Antibody side chains at a mixed polar and aromatic site on a DUF433 protein

The site on this DUF433 domain-containing protein poses a mixed chemical problem. Its helices present aromatic, aliphatic and polar side chains, while the adjoining loops carry arginines and exposed backbone. An antibody Fv must cover the nonpolar surface without burying polar groups unpaired. All structures and effects described here are computed, and none comes from a binding measurement.

Target sequence: MTTQEKSETQPLSWEDCPGVARNPRRVGGAWTFGNTRLPLYIVFQNLASGATIEEVAQWFEGITEQQVKEVLAHLARMLEQDRVKEEPPE

Starting Fv: VH: EVQLVESGGGLVQPGGSLRLSCAASGFIFVPYYIHWVRQAPGKGLEWVASILPNSDNTSYADSVKGRFTISADTSKNTAYLQMNSLRAEDTAVYYCARSPPWGGTPENGFYLEYWGQGTLVTVSS VL: DIQMTQSPSSLSASVGDRVTITCRASQSVDDDLVAWYQQKPGKAPKLLIYSTDKLESGVPSRFSGSRSGTDFTLTISSLQPEDFATYYCQQGDDLEVFTFGQGTKVELK

Here is the predicted structure of the unmutated complex.
């Protein structure tokens, strides 16, 4: 099932995001950028504290600006899919 | 040159409070975990707390949870350990240490590559 | 939590001896990585080995690390006078968990 097909029939999850991974034996099982031990939540915390994507990619070895943008884009798709609509009369 | 310098140790009575500082130089603080590790006289090493500066990501050993607070001031390149409700068993040399930056490959793990010289905390009546 | 059990607690050896110190993890994990530290009296610990078998810069090649299952080993191939110290293992695989072994004191026989 492709990412687009899944988004139309069932909720997206982080398993559907290219370039992220989880290992239950590492970092408490957190989702990480797939070639690193860097949890996605660490990057989000730094962005929320005012860091730019460029700064994060420079500070945290092993990730790129593009990887961060791709993760944010996937989060946006997850949130878009999670919209609540009025239940149809049928 | 990477340096970590602890300060603020001393003699304090049980139930008292003390604040330790770890001043860092020779590197930018933000991408590194900073740790406190203590060693009671004649005993082994015990991890106490860790922080990733500029985030809410902190962790504590069970023996200090609720009594100790780790924090950082990135503008001063300094980490702190606020120790409250001190007990005799908290008597130790307190070291601060740095692990490698986040990222890299899964094969490297977390290890304490730089250590300060330590500051002695004595909790005694 | 992964507990690290270090043995022996102490040993006596002569200069030139091969010394082996073992650290056992309480659970088997595929990527369990261990660091080894040396500490002399009154001094801070010093990193010797990281990632189980990688030698830190400036550390003599007589030090080596290895793994067999849940057993991690520090070996000193030919003990030197400056190697009489206490040695600690530390697992560093989990975020926020830094578990040290109890230490091994290496003393002159």
């Amino acid at each position: 099932m492709t990412t687009q097909e899944k988004s139309e029939t069932q909720p997206l999850s982080w398993e559907d995001c290219p370039g992220v991974a989880r290992n239950p034996r590492r970092v408490g099982g957190a989702w990480t950028f797939g070639n690193t031990r860097l949890p996605l939540y660490i990057v989000f915390q730094n962005l929320a504290s005012g860091a730019t994507i460029e700064e994060v990619a420079q500070w945290f070895e092993g990730i790129t600006e593009q990887q961060v943008k791709e993760v944010l884009a996937h989060l946006a798709r997850m949130l878009e899919q999670d919209r609540v609509k009025e239940e149809p009369p049928e | 040159e990477v340096q970590l310098v602890e300060s603020g140790g001393g003699l304090v009575q049980p139930g008292g409070s003390l604040r330790l500082s770890c001043a860092a130089s020779g590197f930018i603080f933000v991408p590194y975990y900073i740790h406190w590790v203590r060693q009671a006289p004649g005993k082994g090493l015990e991890w106490v707390a860790s922080i990733l500066p500029n985030s809410d990501n902190t962790s504590y050993a069970d023996s200090v949870k609720g009594r100790f607070t780790i924090s950082a001031d990135t503008s001063k390149n300094t980490a702190y350990l606020q120790m409250n409700s001190l007990r005799a068993e908290d008597t130790a040399v307190y070291y601060c240490a740095r692990s490698p930056p986040w990222g890299g490959t899964p094969e490297n793990g977390f290890y304490l590559e730089y250590w300060g010289q330590g500051t002695l905390v004595t909790v005694s009546s | 939590d992964i507990q690290m059990t270090q043995s022996p607690s102490s040993l006596s050896a002569s200069v030139g001896d091969r010394v082996t110190i073992t650290c056992r993890a309480s659970q088997s994990v595929d990527d369990d990585l261990v660091a080894w530290y040396q500490q002399k009296p009154g001094k801070a610990p010093k990193l010797l080995i990281y990632s189980t078998d990688k030698l830190e810069s400036g550390v003599p090649s007589r030090f080596s690390g290895s793994r067999s299952g849940t057993d991690f080993t520090l070996t000193i191939s030919s003990l030197q006078p400056e190697d009489f110290a206490t040695y600690y293992c530390q697992q560093g695989d989990d975020l926020e968990v830094f578990t040290f072994g109890q230490g091994t004191k290496v003393e002159l026989k």

H: and L: mark heavy- and light-chain residues, numbered sequentially along each chain; target residues have no prefix. Each mutant is compared with the parent, the best design so far. The starting Fv has no reliably modelled binding mode.

H:G104->Y/L:D93->E leaves predicted binding about unchanged. An added ring in CDR-H3 and a longer acid in CDR-L3 do not settle the Fv on the target, and neither is kept.

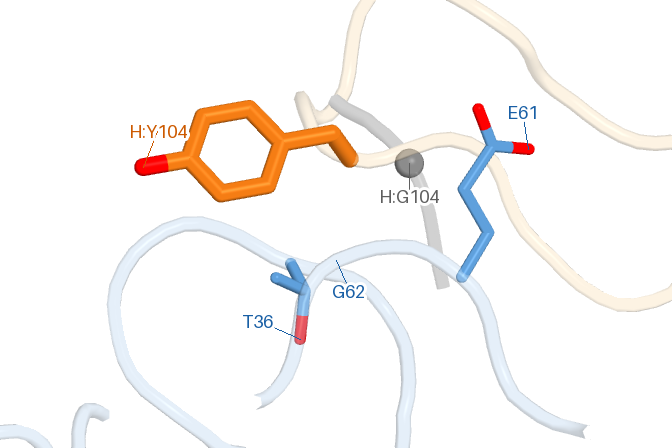
H:G104->Y near T36, E61 and G62, with the old side chain gray, the new one orange and target residues blue. These views use one predicted model apiece and draw its polar contacts as dashes; the discussion ignores those that don't recur across predictions.

H:P31->I is roughly neutral by the score. The CDR-H1 isoleucine lies against W59 and F60, but this hydrophobic contact brings no evident gain, and the parent stays.

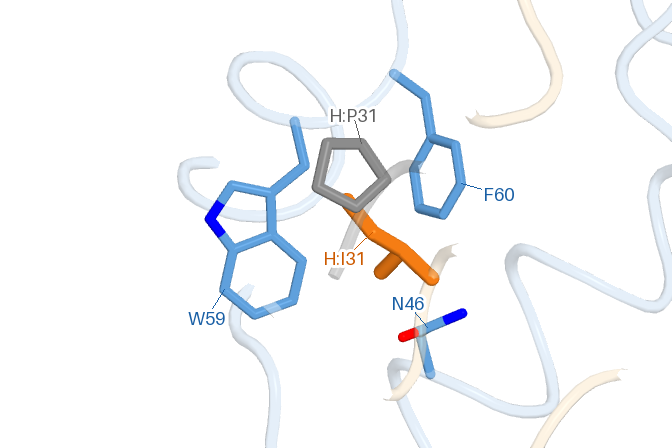
H:P31->I with N46, W59 and F60.

For H:N57->F, the predicted effect is negligible. The CDR-H2 phenylalanine rests on I42 and Q45, again a plausible contact without benefit, and it is not retained.

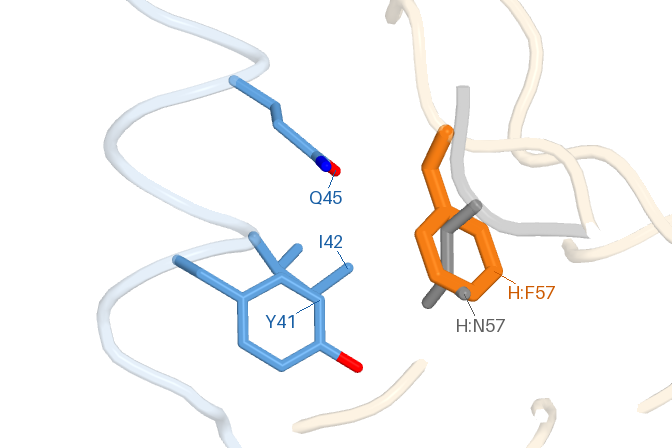
H:N57->F with Y41, I42 and Q45.

H:F29->R/H:G103->P improves predicted binding and becomes the parent. The Fv now has a defined placement. In CDR-H1, H:R29 forms a salt bridge with E55 and lies against W59, suiting a side chain with a charged tip and a long nonpolar stem. In CDR-H3, H:P103 contacts R37 and may stiffen the loop. Their separate contributions are unresolved.

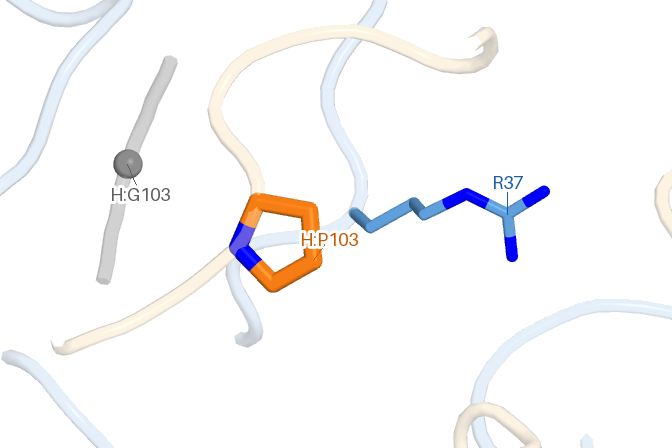
H:G103->P beside R37, with the earlier Fv superimposed on the mutant's pose.

H:L52->Y is computed to be unfavorable and is dropped. The CDR-H2 leucine touches I42 and F60; tyrosine keeps I42 and trades F60 for a hydrogen bond to N46. Although other contacts appear, H:W102 and H:N108 lose hydrogen bonds to R37, suggesting that the larger ring shifts the Fv.

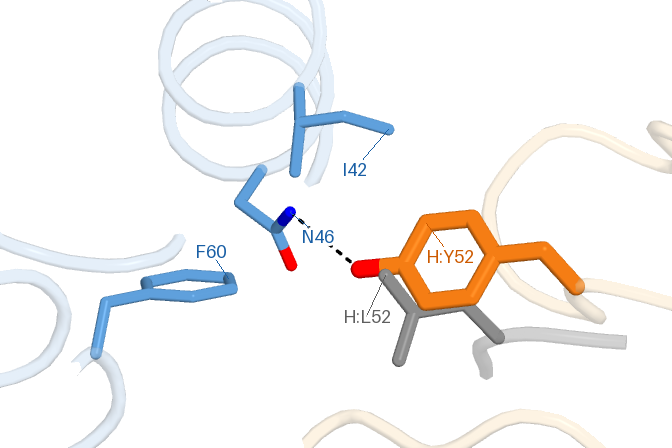
H:L52->Y with I42, N46 and F60.

H:P103->D/H:P106->T greatly reduces predicted binding, so both prolines stay. In the parent, H:P103 contacts R37, while H:P106 lies against R26 and N35 and hydrogen-bonds to R37 through its backbone. The mutant has no dependable placement. The prolines may hold CDR-H3 in shape, though neither is isolated here.

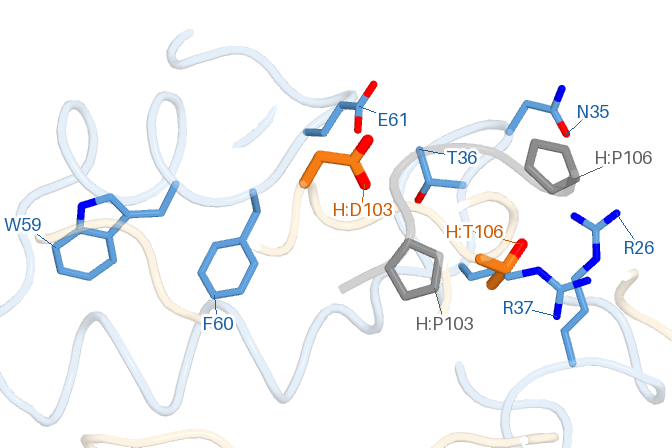
H:P103->D/H:P106->T superimposed on the parent's pose, with R26, N35 to R37 and W59 to E61.

H:D56->H/H:N108->Y is expected to hurt and is set aside. In the parent, H:D56 in CDR-H2 only grazes Q45, and H:N108 in CDR-H3 bonds to R37 through its backbone. The mutant's placement is uncertain, and these sparse contacts do not explain why.

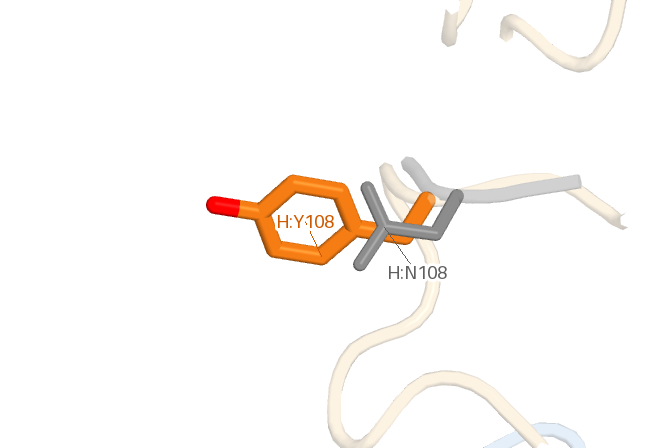
H:N108->Y, with no target residue close enough to draw.

H:P31->I, now on the parent carrying H:R29 and H:P103, is far superior by the score and is carried forward. Proline touches W59, whereas isoleucine lies against N46 and makes a backbone hydrogen bond to it, plausibly using the amide hydrogen that proline lacks. H:I28, H:V30 and H:Y32 gain contacts with W59, F60 and I42, respectively, while CDR-H2 gives up some of its own. Since the same change is neutral in the starting Fv, its value appears to depend on the earlier pair.

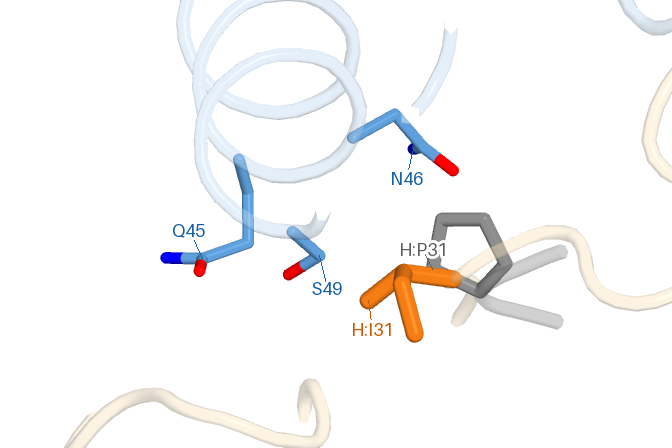
H:P31->I with Q45, N46 and S49, the earlier Fv superimposed on the mutant's pose.

The predicted effect of H:L52->A is strongly negative, and leucine stays. It now covers Y41, I42 and Q45, a patch that a methyl group probably cannot fill, and the mutant loses its defined placement. With the tyrosine result, this suggests a need for a medium-sized aliphatic side chain.

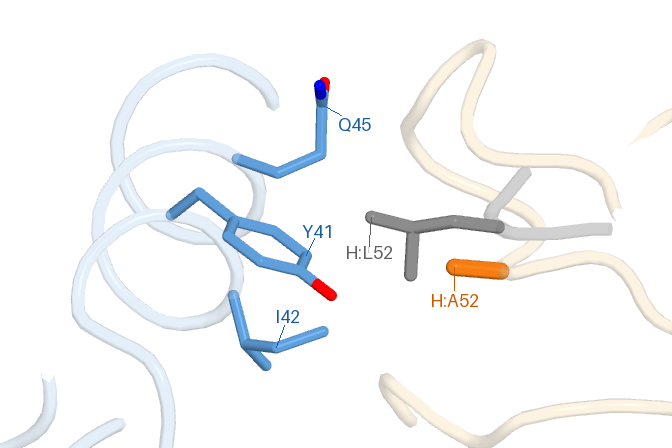
H:L52->A superimposed on the parent's pose, with Y41, I42 and Q45.

H:Y32->L is expected to help and joins the parent. The CDR-H1 tyrosine spans I42 and F60; leucine touches only F60. L:L95 takes up I42 and L:D93 gains a hydrogen bond to the V27 backbone, although CDR-H3 loses contacts with E61 and R37. The smaller side chain may let the light chain seat more closely.

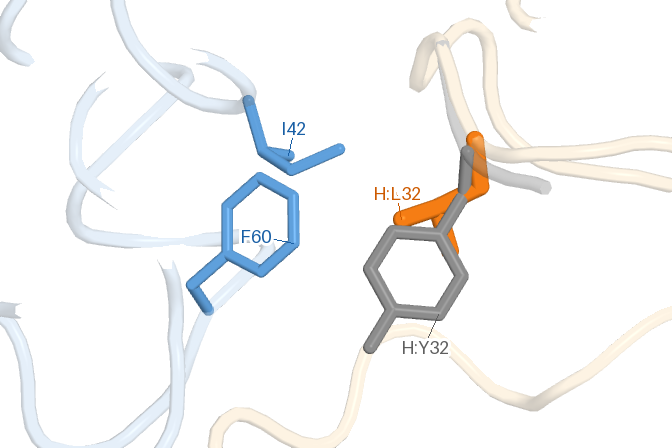
H:Y32->L with I42 and F60.

With H:R29->Y/H:T105->S, predicted binding is sharply reduced, and the pair is discarded. Tyrosine makes no lasting contact in place of the arginine's hold on E55 and W59, and H:I28 and H:L32 slip off W59 and F60. Position H:105 in CDR-H3 is marginal with either residue, so losing arginine is the likelier cause.

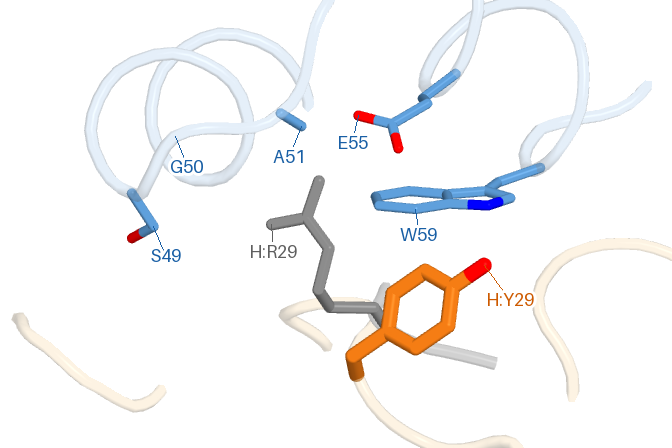
H:R29->Y with S49, G50, A51, E55 and W59.

H:G104->K is inferior by the score, and glycine remains. Glycine only brushes N35, T36 and R37, while lysine forms a salt bridge with E61. Despite some further new contacts, the L:D30 salt bridge to R25 and the L:D93 bond to V27 disappear. The new ion pair apparently fails to repay this rearrangement.

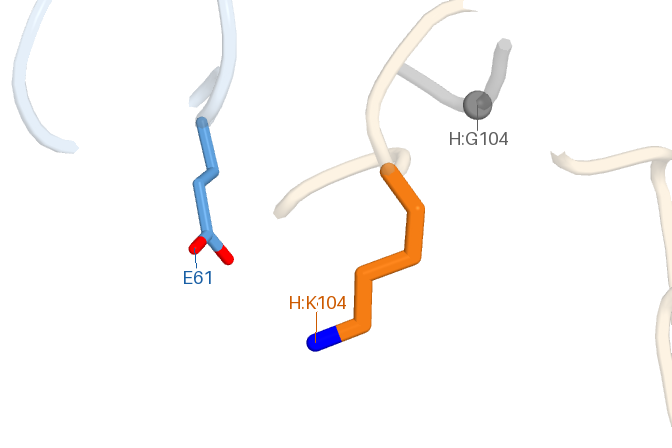
H:G104->K with E61.

For H:P106->Y/L:D31->S, the predicted effect is negative, and neither change is kept. Tyrosine lies against R37 but lacks the proline's backbone bonds to R26 and R37 and its contacts with N35 and T36. Serine in CDR-L1 gives up the aspartate's salt bridges to both arginines. Either loss could account for the result.

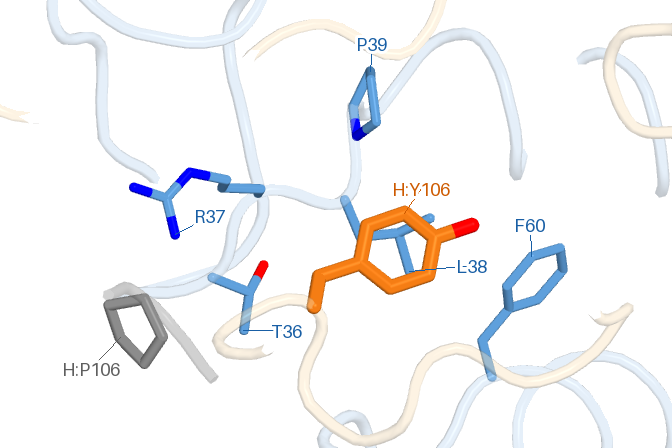
H:P106->Y with T36, R37, L38, P39 and F60, the parent superimposed on the mutant's pose.

H:P101->T is computed to be unfavorable, so proline stays. Its ring rests on F60, whereas threonine only skims W59. H:W102 picks up F60, but H:P106 leaves T36 and L:D93 loses bonds to V27 and R37. This proline may provide both a nonpolar contact and support for CDR-H3.

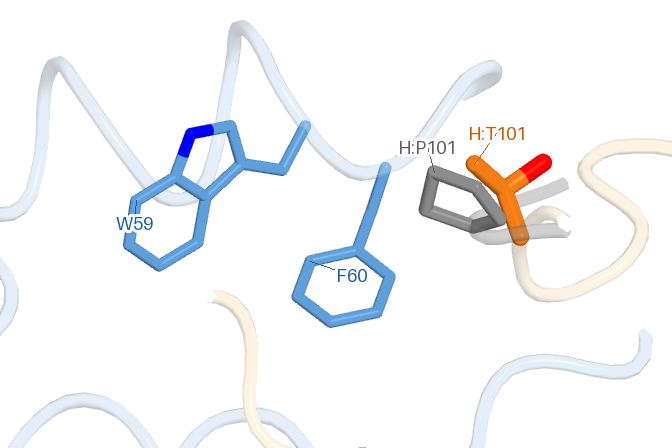
H:P101->T with W59 and F60.

H:R29->S/H:S55->A is expected to hurt considerably and is not adopted. Alanine in CDR-H2 makes fuller contact with Q45 than the original serine, but H:S29 holds neither E55 nor W59. H:I28 also leaves W59, and H:V30 leaves W59 and F60. Both mutants lacking H:R29 disturb CDR-H1, suggesting that it anchors the loop, though each carries a second change.

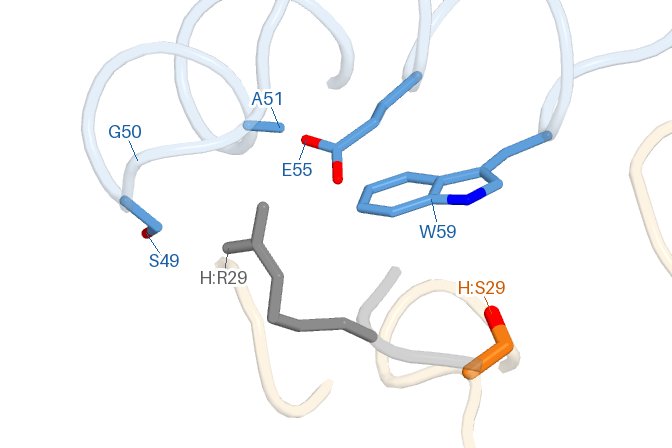
H:R29->S with S49, G50, A51, E55 and W59.

L:D31->K reduces predicted binding and is dropped. Aspartate pairs with R26 and R37, while lysine finds no stable contact, as expected for a positive charge facing arginines. H:P101 and H:P106 also lose contacts. This single change supports a preference for an acid here.

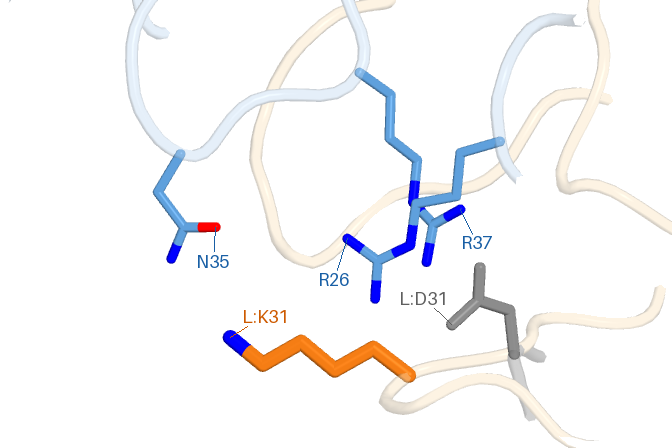
L:D31->K with R26, N35 and R37.

The best design overall carries H:F29->R/H:P31->I/H:Y32->L/H:G103->P and the original light chain. It is far superior to the start by the score, with a confidently modelled interface.

Final Fv: VH: EVQLVESGGGLVQPGGSLRLSCAASGFIRVILYIHWVRQAPGKGLEWVASILPNSDNTSYADSVKGRFTISADTSKNTAYLQMNSLRAEDTAVYYCARSPPWPGTPENGFYLEYWGQGTLVTVSS VL: DIQMTQSPSSLSASVGDRVTITCRASQSVDDDLVAWYQQKPGKAPKLLIYSTDKLESGVPSRFSGSRSGTDFTLTISSLQPEDFATYYCQQGDDLEVFTFGQGTKVELK

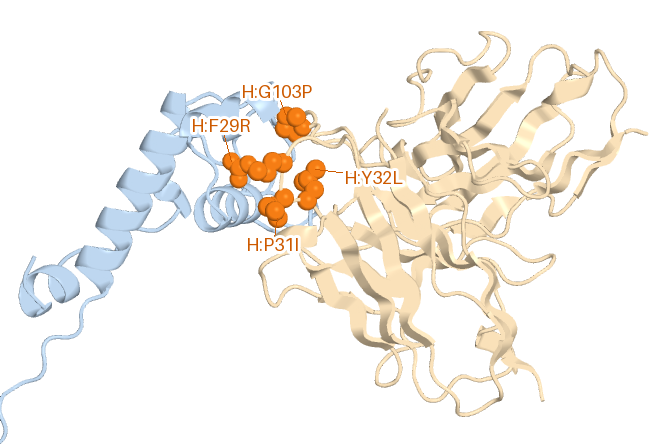
The final complex, with the target pale blue, the Fv pale orange and the changed side chains as orange spheres.

On the helical side of this target, the predictions favor an arginine at H:29 that reaches both E55 and W59, with aliphatic residues at H:28, H:30 and H:32 covering W59 and F60. They favor isoleucine over proline at H:31, beside N46, once H:R29 and H:P103 are present. The Y41, I42 and Q45 patch suits leucine at H:52, with H:Y33 also lying against Y41 and I42.

On the loop side, the predictions favor a compact CDR-H3 with prolines at H:101, H:103 and H:106, contacting F60 and the stretch from N35 to L38. Aspartates at L:30, L:31 and L:93 pair with R25, R26 and R37, although only L:31 is tested alone. They disfavor lysine at L:31 or H:104, a much larger or smaller residue at H:52, and changes that gain one contact while loosening those already in place.